# Nanobody swaps against NrdR

The target is the transcriptional repressor NrdR from Actinomycetota.

Target sequence: MRCPGCGSFDDKVVDSRQSEDGTSIRRRRSCLECQRRFTTFERLEEVPLMVVKRSGDREPFDRDKVVAGLMAATKSRPVSPEQLTDLVVSVEECARLEGSEISTEDVGRAVLEGLRDLDVVAAVRFASVYKEFDDLADFERELTELTQSSSSLTKATEPKRR

Starting nanobody, numbered sequentially along the chain: DVQLVESGGGLVQAGGSLRLSCAASGFAFSLSSMYWGRQAPGKGREWVSDISWNGGKKYYASSVKGRFTISRDNAKNTLYLQMNNLKPEDTALYYCVKKGFGLFENEPDVWGQGTQVTVSS

This is the structural model for those sequences.
């Protein structure tokens, strides 16, 4: 590590301790050039989940932005912010099992199915923009505009199956 | 290409148990709802049990409720059906099915090849 005192990269570890939950390691180091002691931390790097648009463009998954968009789409419906947050967290967790990248189409499908289980009317409104959804930013904007502009766009066949 | 490969079928005595597995590939399994269907000799295809993509909701046909348990392992891309207290009427070809999405798009269900379950009296 670069010494904060003299800028030398020559140091030795003189003590190491794990955090109680084992997610980080605190190391005390001594600079071999100037003998100053300093502390460093090691932790696993959290790899961002990337959402891939049909265009091929990629952006990081933004949980709070997706939740905010769903809240706007469901504000007149009996769906709590906690239910929407739980849904989006679940989609994110499952998407990470597919790797570091996931398509907007797969994310949108999972969100729509989860909304159907919470409130069918909200799911129908979301589905009105689903096939045109290109990225998370467009997804949030389309949901907001749909819920404010027209209920006539929500005409849909109710699912018969449980 | 979507691939669904069922296994775990066979011949079993009435009252016995079997566990079916379905290995899935070629799609985002962890974001897809799945179900089991079956086809008994001389009958049409019958829905057996559904499971949501995250495993949070499970549904059963009345004929199997309390005896069958559907589950999934999203880390292993595998769908399961635990079948207990088997009856001769459970004899069928059992299919793993990737649920289509038909609310706005005509996305059809995708069926596997099936695994035979035969329950002898």
């Amino acid at each position: 590590m670069r010494c904060p005192g003299c800028g030398s990269f020559d140091d030795k570890v003189v003590d190491s301790r794990q955090s109680e939950d084992g997610t980080s390691i605190r190391r005390r180091r001594s600079c071999l050039e100037c003998q100053r002691r300093f502390t460093t931390f090691e932790r696993l790097e959290e790899v961002p989940l990337m959402v891939v648009k049909r265009s091929g463009d990629r952006e990081p998954f933004d949980r709070d932005k997706v939740v905010a968009g769903l809240m706007a789409a469901t504000k007149s419906r009996p769906v709590s912010p906690e239910q929407l947050t739980d849904l989006v967290v679940s989609v994110e967790e499952c998407a990470r099992l597919e790797g570091s990248e996931i398509s907007t189409e797969d994310v949108g499908r999972a969100v729509l199915e989860g909304l159907r289980d919470l409130d069918v009317v909200a799911a129908v409104r979301f589905a009105s923009v689903y096939k045109e959804f290109d990225d998370l930013a467009d997804f949030e904007r389309e949901l907001t505009e749909l819920t404010q502009s027209s209920s006539s766009l929500t005409k849909a066949t109710e699912p018969k199956r449980r | 290409d979507v691939q669904l490969v069922e296994s775990g079928g066979g011949l079993v005595q009435a009252g016995g148990s079997l566990r079916l597995s379905c290995a899935a590939s070629g799609f985002a399994f962890s974001l897809s709802s799945m179900y089991w269907g079956r086809q008994a000799p001389g009958k049409g295809r019958e829905w057996v049990s559904d499971i949501s993509w995250n495993g949070g909701k499970k549904y059963y046909a009345s004929s199997v409720k309390g005896r069958f348990t559907i589950s999934r392992d999203n880390a292993k891309n595998t769908l399961y059906l635990q079948m207990n207290n088997l009856k001769p009427e459970d004899t069928a070809l059992y299919y793993c099915v990737k649920k289509g999405f038909g609310l706005f798009e005509n996305e059809p269900d995708v069926w596997g090849q099936g695994t035979q379950v035969t329950v002898s009296s």

All structures and binding effects here are predicted by computation, not measured.

## Round 1

Problem: Binder F101, in CDR3, rests against target L112, while binder Y35, in CDR1, has no lasting contact. What do Y35D and F101W do together?

Solution: Predicted affinity falls. No reliable pose emerges, and neither swap can be blamed individually.

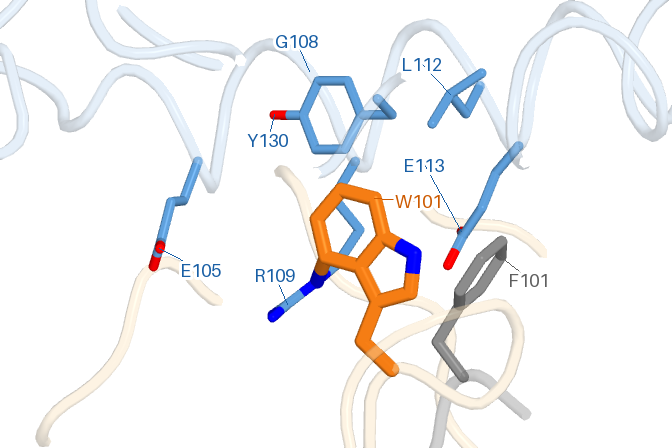
F101W near target R109, L112 and E113, with the old side chain gray, the new one orange and target residues blue. The close-ups each come from a single predicted structure, whose polar contacts are dashed; the text counts only contacts that most of the models share.

## Round 2

Problem: Binder W53, in CDR2, lies against target helix residues S90, V91, C94, A110 and E113. How does W53T fare?

Solution: The predicted effect is strongly negative, with no dependable pose. Threonine is probably too small and polar to cover this partly hydrophobic patch as an aromatic ring does.

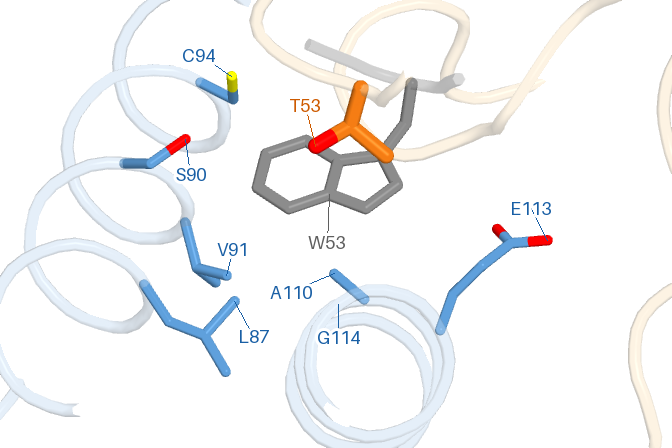
W53T beside target S90, V91, C94, A110 and E113.

## Round 3

Problem: Binder S30, in CDR1, hydrogen-bonds to target E98 and the C94 backbone and touches L97. Binder K99, in CDR3, sits near the similarly charged target R161. What follows from S30G with K99R?

Solution: Predicted affinity falls sharply, and the pose is uncertain. Glycine removes a hydrogen-bonding hydroxyl, a plausible cause, but arginine may also contribute.

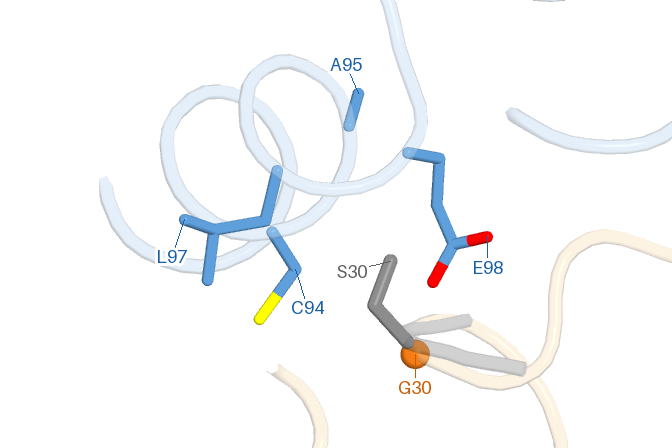
S30G beside target C94, L97 and E98.

## Round 4

Problem: Binder F104, in CDR3, contacts target A127. What does F104Y do?

Solution: Predicted affinity is essentially unchanged, so the starting design remains the parent sequence. Tyrosine only grazes target A127, S128 and K131, suggesting that its hydroxyl finds no useful partner.

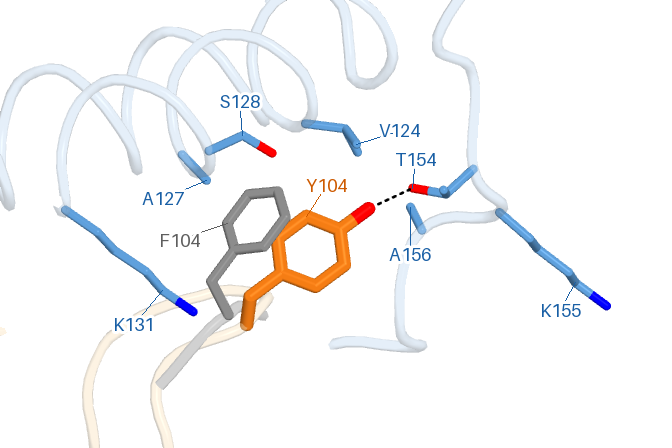
F104Y near target A127, S128 and K131.

## Round 5

Problem: Binder A28, in CDR1, sits against target E98 and D106. Binder E107, in CDR3, forms a salt bridge with target R109. What happens with A28T and E107D?

Solution: The pair has a large negative predicted effect and cannot be placed reliably. Branched threonine may crowd its site, or the shorter aspartate may sit poorly.

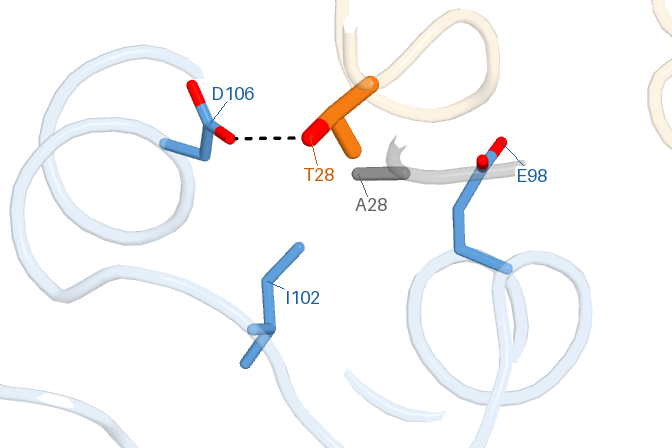
A28T beside target E98, I102 and D106.

## Round 6

Problem: Binder S32, in CDR1, has no consistent contact, and binder F104 touches target A127. How do S32Y and F104L fare?

Solution: Predicted affinity rises, and both swaps enter the parent sequence. The pose shifts. Binder Y32 hydrogen-bonds to target D106 and lies against it and R109, while binder L104 meets target L112, Y130 and K131. Binder S30 loses target L97. The added packing and hydrogen bond probably outweigh that loss, though each swap's share is unknown.

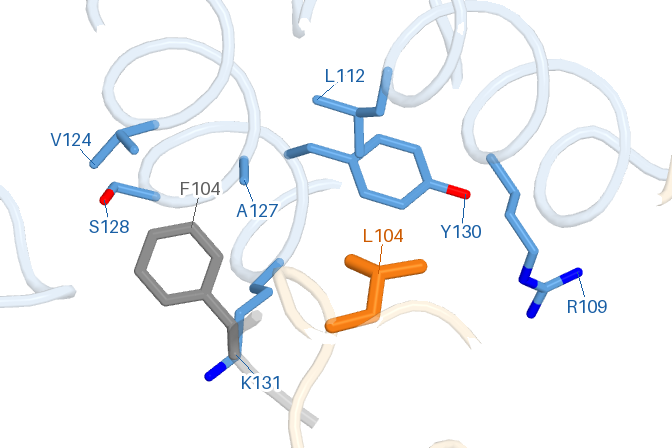
F104L among target L112, A127, Y130 and K131.

## Round 7

Problem: Binder A28 now touches target E98, and binder Y32 engages target D106 and R109. What do A28K and Y32D do?

Solution: Predicted affinity falls steeply, leaving no trustworthy pose. Lysine may be too long despite its acidic neighbours, while aspartate gives up the ring and could repel target D106.

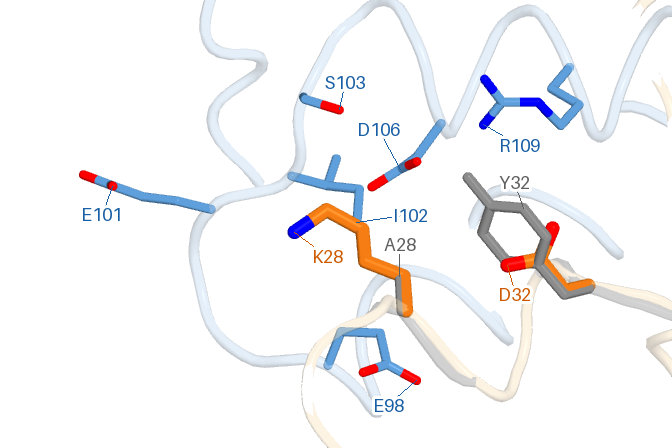
A28K and Y32D laid onto the parent's pose, near target E98, D106 and R109.

## Round 8

Problem: Binder W53 covers target S90, V91, C94 and E113, and binder L103, in CDR3, touches target A123. What comes of W53T with L103W?

Solution: The predicted effect is strongly negative, and the pose is unresolved. W53T alone is costly in round 2 and could account for this, so L103W cannot be judged.

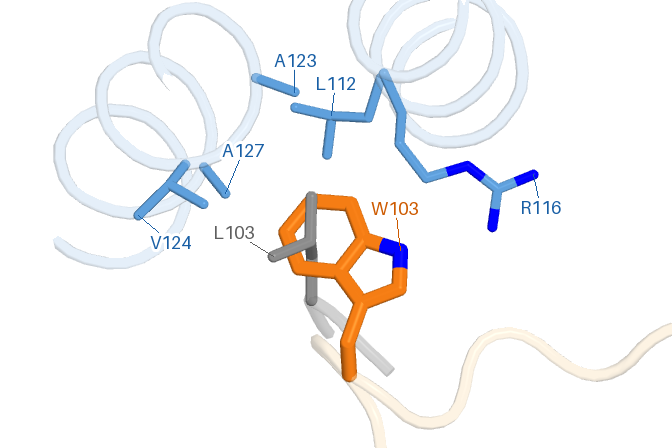
L103W near target R116, A123 and V124.

## Round 9

Problem: Binder A28 rests on target E98. What does A28S do by itself?

Solution: Predicted affinity falls a long way, with no reliable placement. Serine adds only a hydroxyl, so the site appears to tolerate little extra size or polarity. That also fits the pairs containing threonine or lysine here.

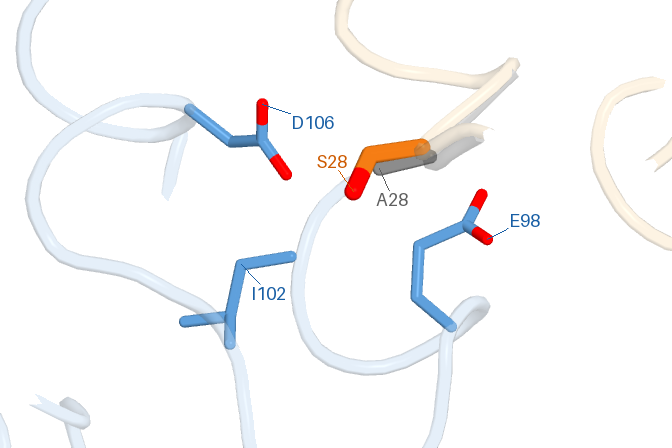
A28S laid onto the parent's pose, beside target E98, I102 and D106.

## Round 10

Problem: Binder L31, in CDR1, nestles among target C94, A95, I102, D106 and A110. How does L31I fare?

Solution: A large negative effect is predicted, and no clear pose results. Isoleucine matches leucine in size but branches nearer the backbone, suggesting that this mostly nonpolar pocket selects for shape.

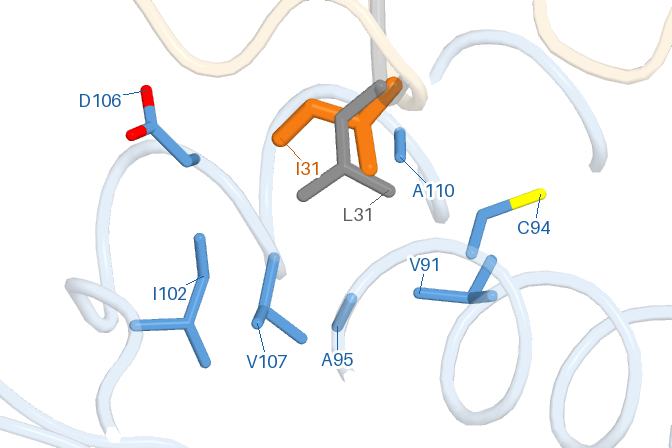
L31I laid onto the parent's pose, among target C94, A95, I102 and A110.

## Round 11

Problem: Binder F101 now lies against target L112, E113 and R116. What is the effect of F101Y?

Solution: Predicted affinity falls. The pose shifts, and tyrosine keeps only target L112. Its hydroxyl may prevent the ring from settling across all three side chains.

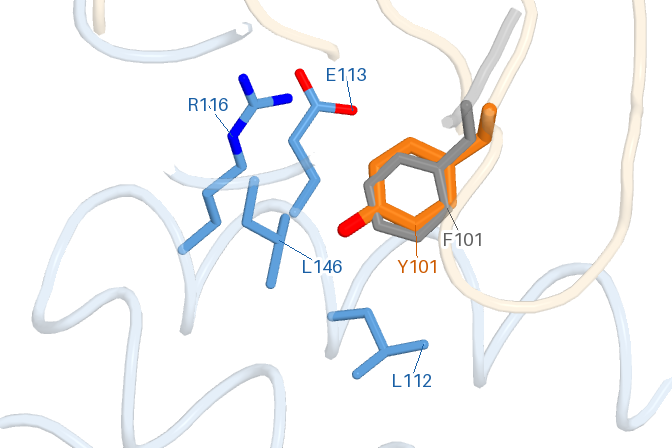
F101Y near target L112, E113 and R116, with the old binder laid onto the new pose.

## Round 12

Problem: Binder Y32 hydrogen-bonds to target D106 and leans on target R109. What does Y32E do?

Solution: The predicted effect is strongly negative, with the binder's position uncertain. Glutamate could attract target R109, but losing the ring and placing an acid beside target D106 probably cost more.

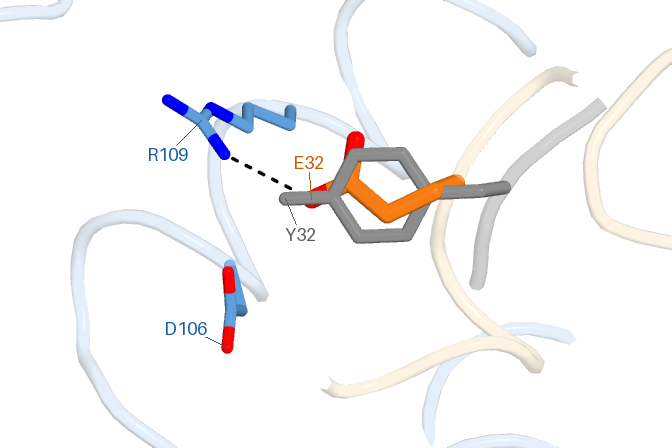
Y32E beside target D106 and R109.

## Round 13

Problem: Binder Y32 contacts target D106 and R109, and binder F101 contacts target L112, E113 and R116. What follows from Y32L with F101Y?

Solution: Predicted affinity falls sharply, without a dependable pose. The drop exceeds that of F101Y alone, suggesting that leucine cannot replace tyrosine's ring and hydroxyl.

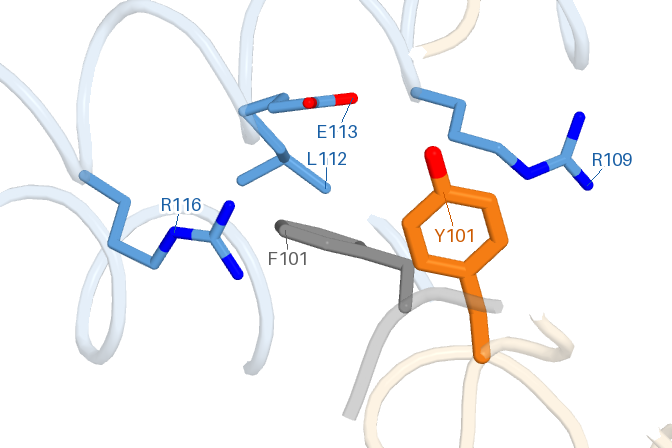
F101Y laid onto the parent's pose, near target L112, E113 and R116.

## Round 14

Problem: Binder A28 touches target E98, while binder E107 now only brushes target R109. How do A28H and E107R fare?

Solution: Together they have a large negative predicted effect and yield no credible pose. Histidine may crowd the alanine site, and arginine may repel target R109; the two effects cannot be separated.

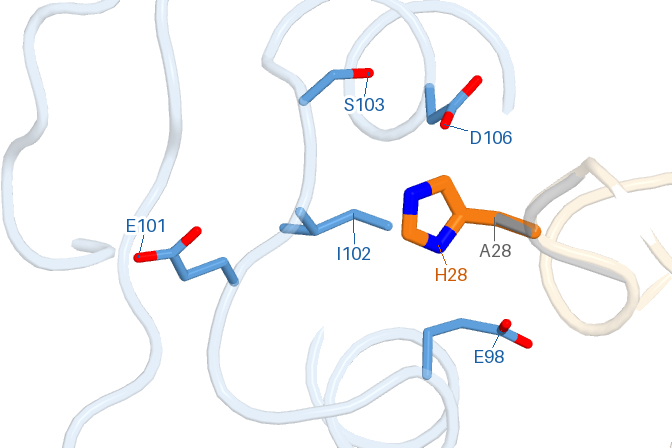
A28H laid onto the parent's pose, beside target E98, I102 and D106.

## Round 15

Problem: Binder E107 makes light contact with target R109. What does E107Q do?

Solution: The predicted effect is positive, and E107Q joins the parent sequence. Glutamine has no persistent target contact, so contacts do not explain the gain. A neutral side chain may simply suit this loop better.

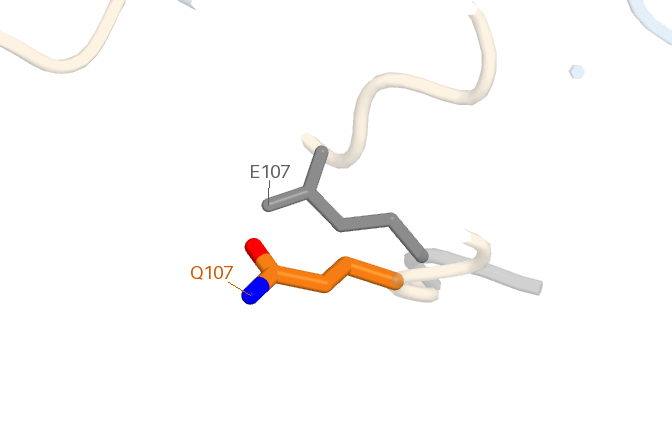
E107Q with the old binder laid onto the new pose and no target residue close enough to draw.

## Round 16

Problem: Binder W53 lies across target S90, V91, C94 and E113. What comes of W53F?

Solution: Predicted affinity rises, and the parent sequence takes on W53F. Phenylalanine touches just target V91 and C94. Unlike threonine it retains an aromatic face, which may fit this hydrophobic spot more neatly than tryptophan's larger one.

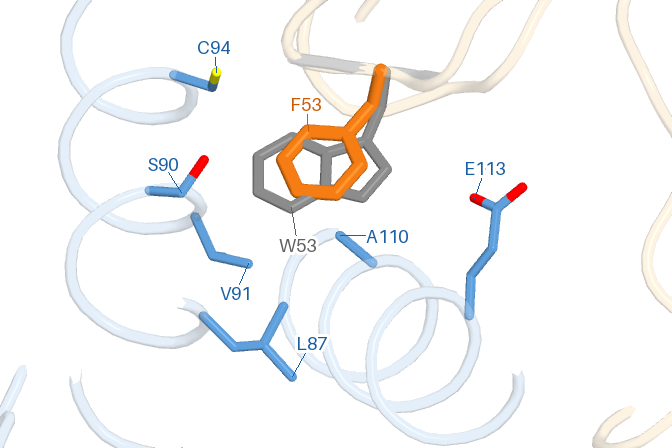
W53F beside target V91 and C94, with the old binder laid onto the new pose.

## Round 17

Problem: Binder N106, in CDR3, has no lasting target contact. How does N106P fare?

Solution: Predicted affinity falls, and the swap is dropped. Proline makes no lasting contact either, but binder L103 gains target L112 while binder F101 loses target R116. Proline's rigid backbone may reshape the loop unfavorably.

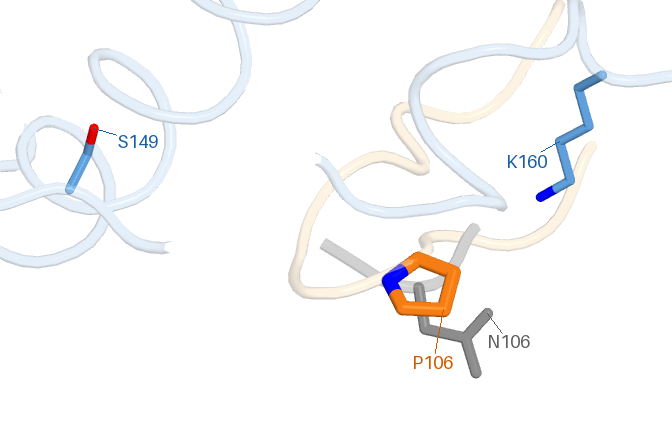
N106P near target S149 and K160.

## The best design

The design from round 16 ranks highest, carrying S32Y, W53F, F104L and E107Q. Its predicted affinity is far above the start's, and its interface is modelled with moderate confidence.

Final sequence: DVQLVESGGGLVQAGGSLRLSCAASGFAFSLYSMYWGRQAPGKGREWVSDISFNGGKKYYASSVKGRFTISRDNAKNTLYLQMNNLKPEDTALYYCVKKGFGLLENQPDVWGQGTQVTVSS

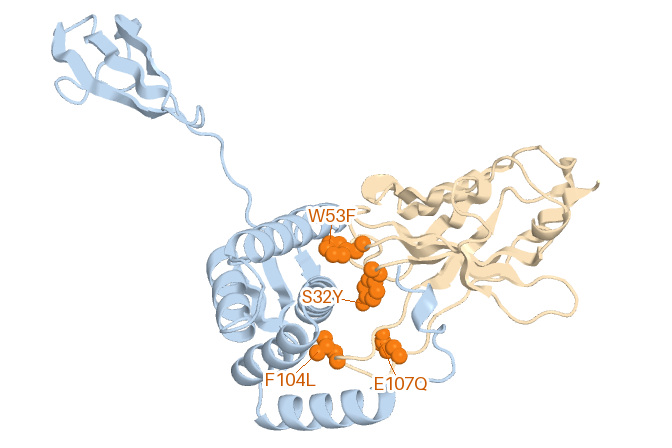
The final complex, with the target pale blue, the binder pale orange and the changed side chains as orange spheres.

## What NrdR wants from a binder

In CDR1, the predictions favor a close fit. Small binder A28 sits against target E98 and D106, and binder L31 fills the pocket around target C94, I102 and A110. Hydroxyl-bearing residues supply hydrogen bonds: binder S30 to target C94 and E98, binder Y32 to target D106, and the untested binder S33 to target E113.

In CDR2, they favor an aromatic ring at binder position 53, preferably phenylalanine, over target V91 and C94.

In CDR3, they favor nonpolar packing, with binder F101 on target L112, E113 and R116, and binder L103 on target R116, A123 and V124. Binder L104, introduced only alongside Y32, ends up against target R109. Neutral glutamine is preferred at binder position 107.

On the binder, the predictions argue against enlarging A28, isoleucine at 31, acids or leucine at 32, threonine at 53, tyrosine at 101 and proline at 106.